Scientist: An aspartate stands out in a largely hydrophobic patch on our target, a 4Fe-4S ferredoxin-type domain-containing protein from Desulfosarcina ovata.

The target sequence is: MIDMAKYGMVINLALCMRCSACMVACKTEHQIPTGKHAGHEYYRISVLEYEEGKYPAVKRVFAPVLCMQCEVAPCIDVCPIPDAIYRREDGIVAVNKEKCNGCKLCMQVCPYGALYLDEERRVVDKCDFCADRFDQGLEPACVTTCMSRAMVFGDLDDPDSEVSRLVERNGVKPDRPLFPSYFSQVFKPSVYYTEAPK

The starting minibinder is: GEEDFFSFKSEEDAAVIRIMLAMRKAVKNGPKDERKLRRILELLQRILEFGKDLSPYERRLIEEFAELVREKLRELQ

The two are predicted to dock like this:
Amino acid sequence: MIDMAKYGMVINLALCMRCSACMVACKTEHQIPTGKHAGHEYYRISVLEYEEGKYPAVKRVFAPVLCMQCEVAPCIDVCPIPDAIYRREDGIVAVNKEKCNGCKLCMQVCPYGALYLDEERRVVDKCDFCADRFDQGLEPACVTTCMSRAMVFGDLDDPDSEVSRLVERNGVKPDRPLFPSYFSQVFKPSVYYTEAPK
Amino acid sequence: GEEDFFSFKSEEDAAVIRIMLAMRKAVKNGPKDERKLRRILELLQRILEFGKDLSPYERRLIEEFAELVREKLRELQ
């Protein structure tokens, strides 16, 4: 049996400048409305700011956060509508907005908080690694716009890809900064984080 | 011996509990699909296998929920 292709991303937190270019590019690419709607901003990718360490040795960390494209994806399993959230042959988890009814169960079980409800369309939305760009041989919009080149996207099953070489390096963690360290073993995310300087 | 009936005190512990409660609500109110229930059961088993930081209380909560899923699977057969 032939394994499905597995695409992923490495995000170097030491390079992130909190410029939000990734958020803007994502909203432009996917026609995501700006501003707050019912008290919430819509985004597939956002820049999370959090503190690390203990007083008085506390650091501010900035992390782009998006759907982790989990191999073990509870969002698919809890969806009550067949094929409304589905896995493509390339391994990408996507939402069929023609079928989604907006029930929000997938949002409630996502360990990474990576989905939002589009109140106007009454459907959920999430990052899909820019699947339409991917089908045209292009990189995700957030990757191409990042001035510091903090984000690397590619084929994790290709050992010669840059993303695969980065994942093999020490200190690369699948789901830092959000969650218990064992979550990566449970959900098997395809987005990895590193803090390694150049 | 008497069990340690608490140790729920970190953000990581809170995240596991929030996810378990959301999954329980989905199982209670959602589809009776055998395939999806089996995958949910597998996910709970992975949490138990890899969740070395889980408190005894959290482990029992997850085990109880896994048993609920098993019961629902038996009802579909």

What is the evidence for each substitution?

Colleague: Every structure and effect comes from a computed prediction of the interface, not a measurement. Substitutions are always in the binder, and we compare each design with the parent, the best so far.

Scientist: Take R39Y with D53E. R39 forms a salt bridge with that aspartate, the target's D77, while loop residue D53 has no steady contact. True or false: the pair is predicted to favor binding.

Colleague: False; it strongly disfavors predicted binding, and no reliable pose emerges. Tyrosine cannot replace the positive charge, a plausible cause, though D53E may contribute.

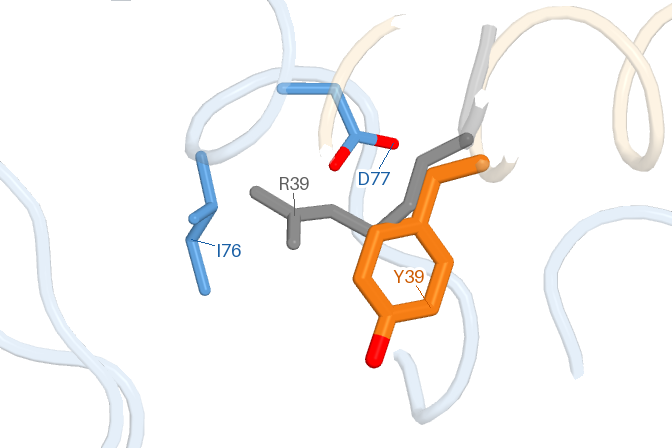
R39Y beside target I76 and D77, with the old side chain gray, the new one orange and target residues blue. Throughout, dashed lines are the polar contacts of just the one model drawn; only those that persist from model to model count as bonds in the text.

Scientist: M23 rests on target V109, and K36 lies against D77, hydrogen bonding to the C79 backbone. Are M23V and K36W likely to make the binder stickier?

Colleague: No, likely far less sticky, with no dependable pose. Valine shortens a hydrophobic side chain and tryptophan removes a flexible, charged donor; either could be responsible.

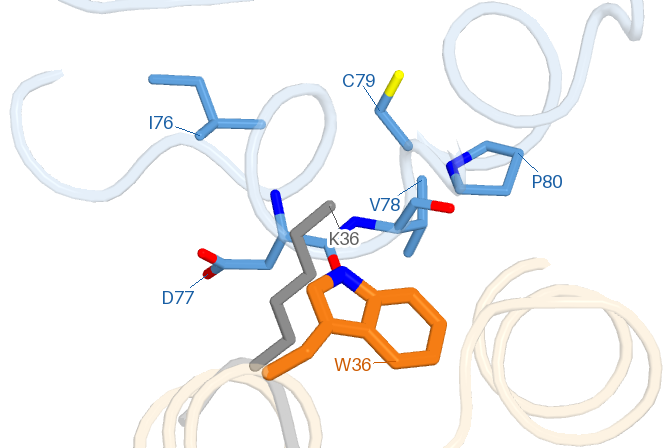
K36W, laid onto the parent's pose, near target I76, D77, V78, C79 and P80.

Scientist: Neither N29 in helix 2 nor E63 in helix 4 steadily touches the target. Claim: N29M with E63R gives a better predicted binder. Agree?

Colleague: Agree, it is predicted to bind better and becomes the parent. M29 grazes target L105, perhaps extending the hydrophobic surface, while R63 makes no steady contact. Some packing on target V109, D77 and P74 is lost, so contacts hardly explain the gain.

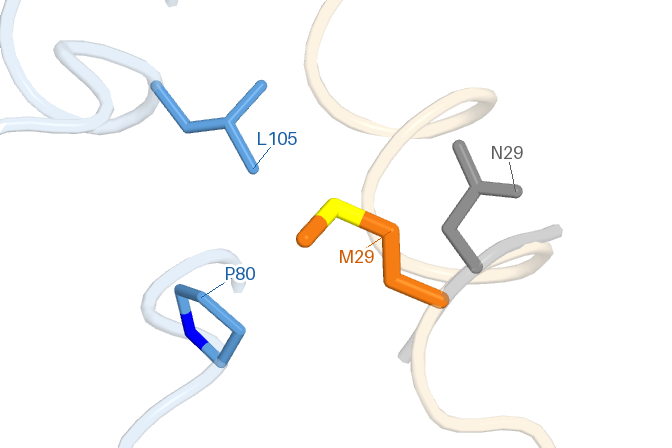
N29M near target P80 and L105, with the old binder laid onto the new pose.

Scientist: R46 packs against target V72 and V186 and hydrogen bonds to the Q185 and V186 backbone. F50 also rests on Q185 and V186. Characterise the predicted effect of R46D with F50Q.

Colleague: Very unfavorable: modelled binding suffers, and the pose is uncertain. An acid and an amide probably make poor covers for the target's nonpolar V186.

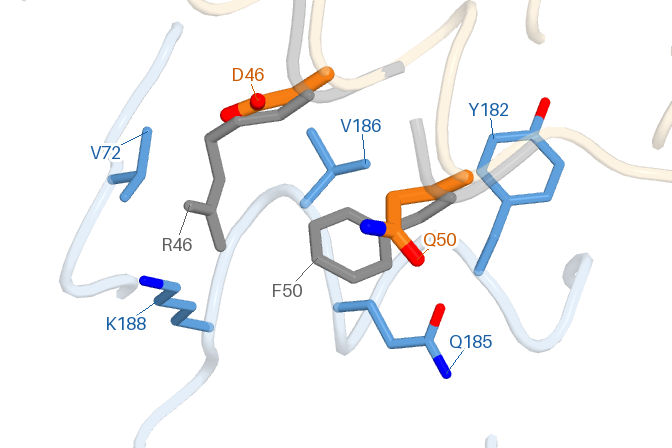
F50Q and R46D near target V72, Y182, Q185, V186 and K188.

Scientist: A26 sits against target V78, and M29 brushes L105. With A26D and M29D, is the expected binding stronger or weaker?

Colleague: Much weaker in the prediction, with no trustworthy pose. Carboxylates are costly to strip of water beside hydrophobic residues, and the target's D77 may also repel them.

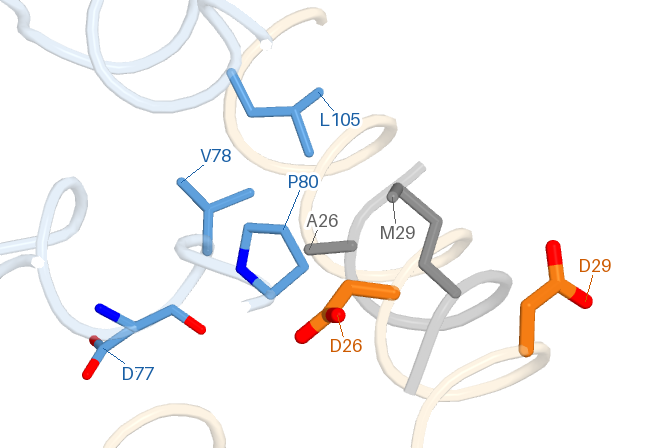
A26D and M29D near target D77, V78, P80 and L105.

Scientist: R18 hydrogen bonds to the backbone of target Q108 and C110, and F50 covers Q185 and V186. True or false: R18Q with F50H should favor binding in the model.

Colleague: False; predicted binding falls and the pose shifts. H50 keeps the same partners, but Q18 only skims Q108. Losing arginine's hydrogen bonds may be the cost, although the smaller, more polar ring could matter too.

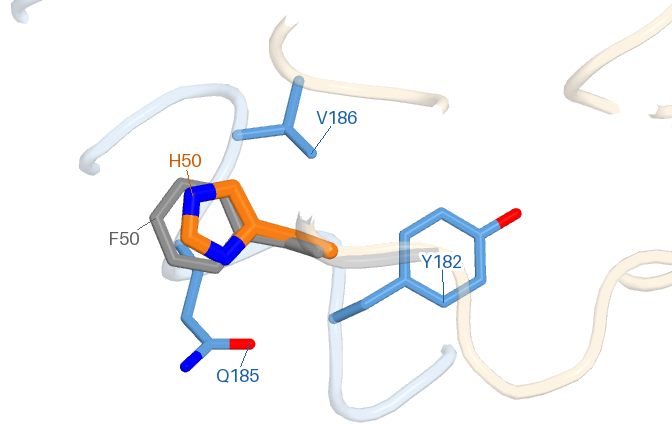
F50H beside target Y182, Q185 and V186.

Scientist: L21 has no steady partner, and F50 still lies on target Q185 and V186. Are L21E and F50Y likely to add stickiness?

Colleague: Yes, likely stickier, so this is the new parent. Y50 keeps that packing, and E21 lightly touches target Q108. Binder R18 and K25 gain hydrogen bonds to Q108, and L43 regains target P74. The benefit may be a better fit overall, which neither substitution can claim alone.

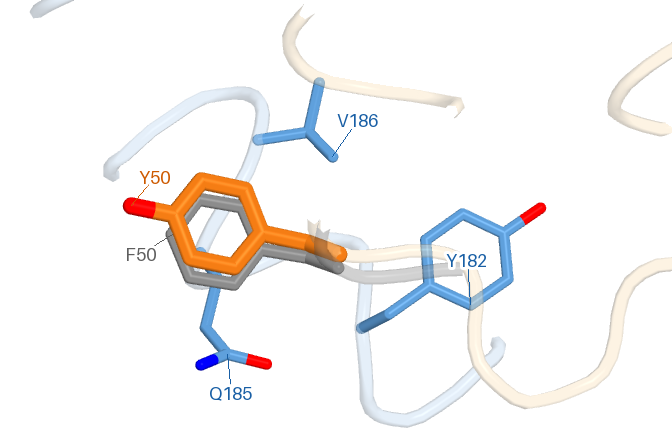
F50Y beside target Y182, Q185 and V186.

Scientist: R39 pairs with target D77, and Y50 rests on Q185 and V186. Claim: R39N with Y50D improves predicted binding. Do you agree?

Colleague: Disagree; it is predicted to bind far worse. N39 hydrogen bonds to D77 without a salt bridge, D50 loses V186, and binder R46 loses its bond to the Q185 backbone. Both the charge pair and the ring's coverage are probably missed.

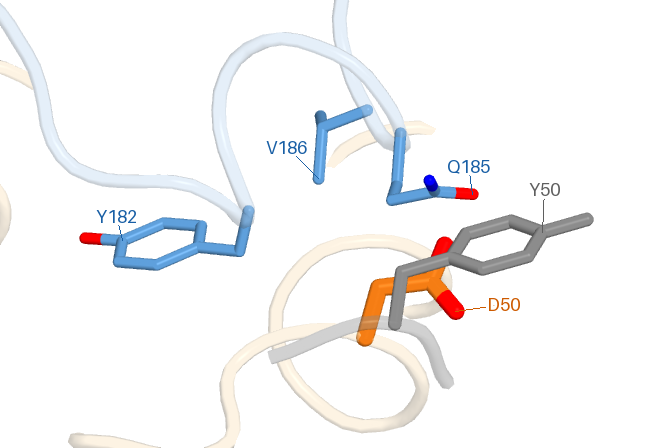
Y50D beside target Y182, Q185 and V186.

Scientist: R18 packs on target Q108 and bonds to the Q108 and C110 backbone, while loop residue G51 just reaches Y182. How would you characterise R18K with G51Q?

Colleague: Strongly unfavorable for predicted binding. K18 keeps only the bond from its own backbone to Q108. Q51 packs on Y182 and binder K36 regains packing on D77, but binder I19 loses target P111. Arginine's branched tip may matter more than its charge, or the loop may need glycine's flexibility.

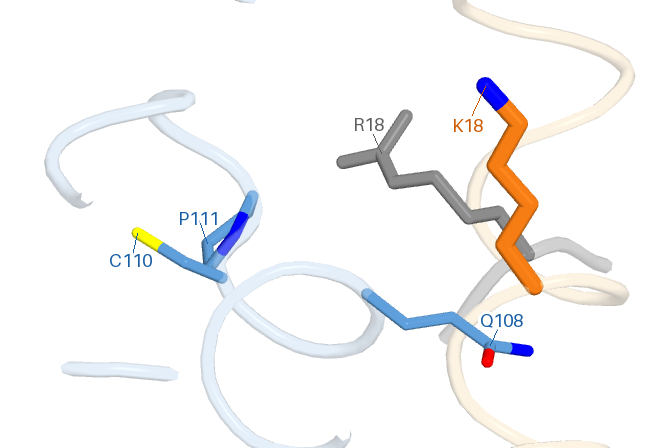
R18K beside target Q108, C110 and P111.

Scientist: R46 bonds to the backbone of target Q185 and V186, the residues beneath Y50. Is R46Q with Y50D a stronger or weaker binder in the model?

Colleague: Far weaker in the model, with no convincing pose. Both designs containing Y50D fare badly, which suggests that aspartate suits this surface poorly, though it never appears alone.

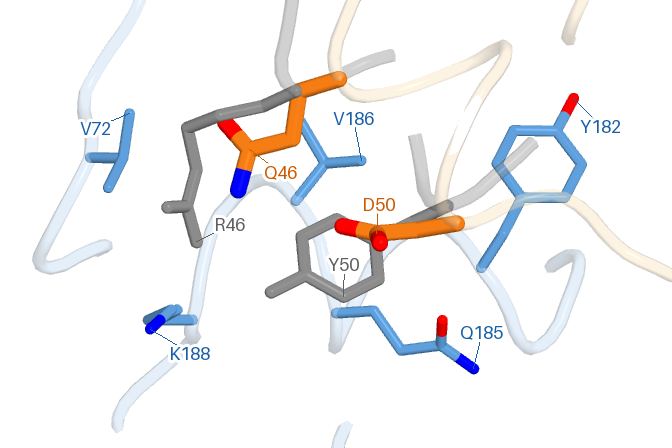
R46Q and Y50D near target V72, Y182, Q185, V186 and K188.

Scientist: L43 nestles among target V72, P74 and F187, while R46 packs on V186 and makes those backbone bonds. True or false: L43I with R46A would favor predicted binding.

Colleague: True, predicted binding improves, and both carry forward. I43 keeps the same partners, A46 still touches V186, and binder I19 gains target F187. Arginine's hydrogen bonds are dispensable here. Compact nonpolar side chains may seat better, and removing a positive charge near target K188 could help.

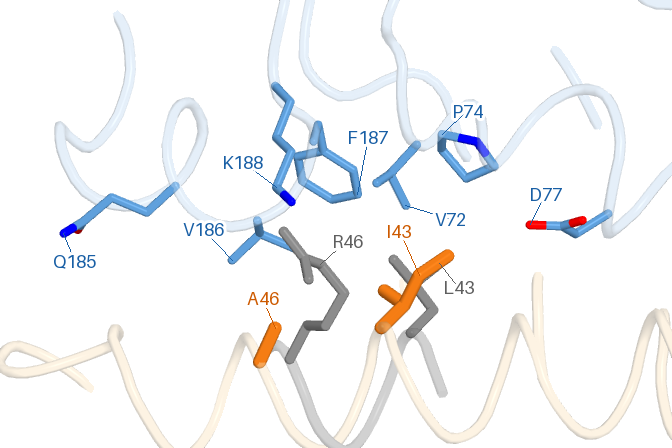
L43I and R46A near target V72, P74, D77, Q185, V186, F187 and K188.

Scientist: E49 in helix 3 and L61 in helix 4 lack steady target contacts. Would E49R and L61E likely make it stickier?

Colleague: No, likely about unchanged, so the parent stays. Neither new side chain engages the target, which probably explains the indifference.

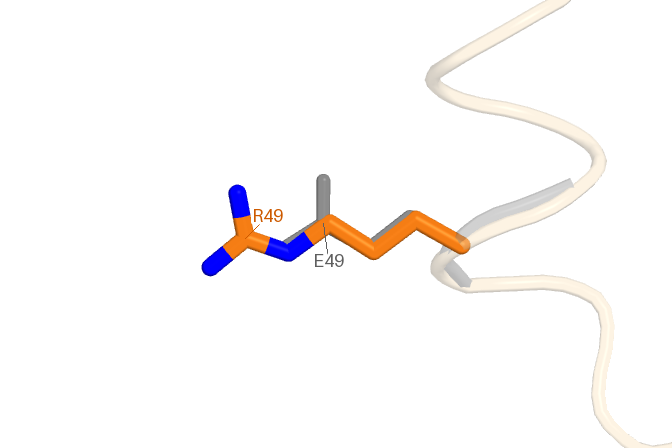
E49R, with no target residue close enough to be drawn.

Scientist: K36 touches target D77 and bonds to the C79 backbone; I43 sits against V72, P74 and F187. Claim: K36R with I43W is a better predicted binder. Agree or disagree?

Colleague: Disagree; predicted binding is much worse. Both keep their partners and add hydrogen bonds to D77, but the pose moves. Binder M23 and P31 gain target V109 and P80, while binder I19 loses F183 and F187, and K25 loses its bond to Q108. Tryptophan's bulk may pry the central packing apart.

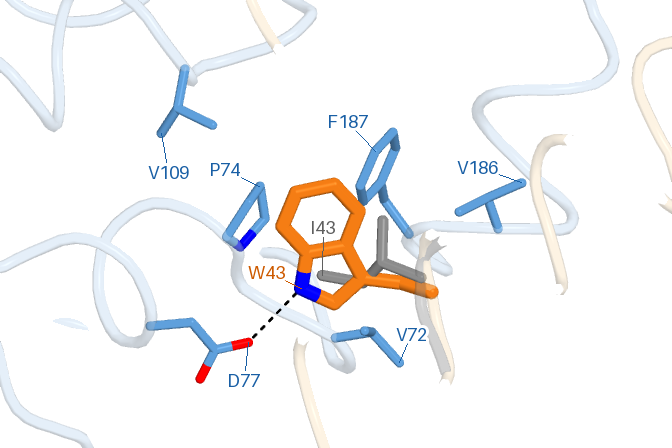
I43W among target V72, P74, D77, V109, V186 and F187.

Scientist: In helix 2, V16 grazes target Y182 and M23 now rests on V78. Characterise the expected effect of V16P with M23A.

Colleague: Very unfavorable: predicted binding drops and the binder repositions. P16 still grazes Y182, and A23 scarcely reaches V78. Binder F8 picks up target Y112 and F179, but binder E12 loses P180 and I19 loses P111 and F183. Proline may distort the helix while alanine leaves a gap.

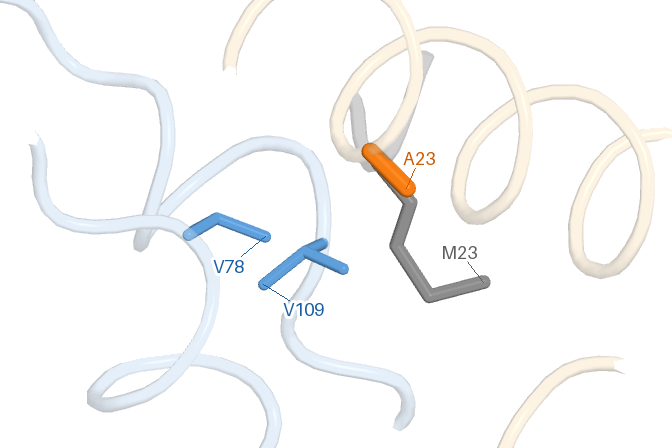
M23A near target V78 and V109.

Scientist: A26 lies against target V78, and A46 against V186. With A26T and A46I, is predicted binding stronger or weaker?

Colleague: Much weaker, by the prediction. Both keep their partners and T26 adds a hydrogen bond to the V78 backbone, yet binder I43 loses target F187. These branched side chains may be too large for such close approaches.

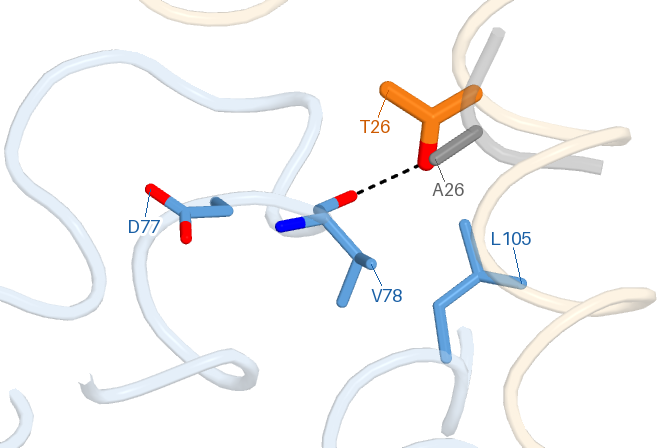
A26T near target D77, V78 and L105.

Scientist: E12 packs against target P180, and I47 against V186. True or false: E12A with I47R is expected to favor binding.

Colleague: False; it heavily disfavors predicted binding and leaves no credible pose. Arginine probably forces a charge against hydrophobic V186, while alanine may fall short of P180.

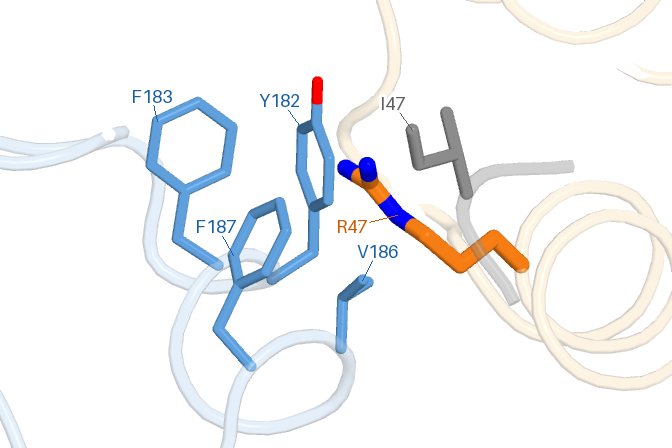
I47R, laid onto the parent's pose, near target Y182, F183, V186 and F187.

Scientist: Which design comes out best overall?

Colleague: The one carrying L21E, N29M, L43I, R46A, F50Y and E63R. It is predicted to bind far better than the start, with a confidently modelled interface.

Its sequence is: GEEDFFSFKSEEDAAVIRIMEAMRKAVKMGPKDERKLRRILEILQAILEYGKDLSPYERRLIREFAELVREKLRELQ

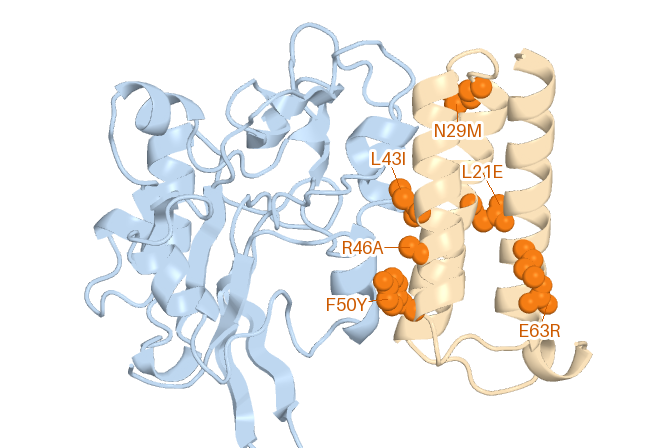
The final complex, with the target pale blue, the binder pale orange and side chains that differ from the start as orange spheres.

Scientist: So what does this target want from a binder?

Colleague: The predictions favor a close hydrophobic fit from helices 2 and 3, though paired substitutions leave individual contributions uncertain. Binder I19 spans target V109, P111, F183 and F187, while I43 meets V72, P74 and F187. Binder M23 and A26 cover target V78, M29 reaches P80, and A46 and I47 cover V186. Small side chains suit binder positions 26 and 46, a medium aliphatic one suits 43, and an aromatic ring suits 50, against target Q185.

Around that core, the predictions favor long, positively charged binder residues: R39 pairing with target D77, K36 reaching the C79 backbone, R18 reaching the Q108 and C110 backbone, and K25 bonding to Q108. They disfavor charges against the target's V78 or V186, extra bulk at the tight positions, a shorter side chain at binder position 23, proline within helix 2, and hydrogen bonds gained at the expense of central packing.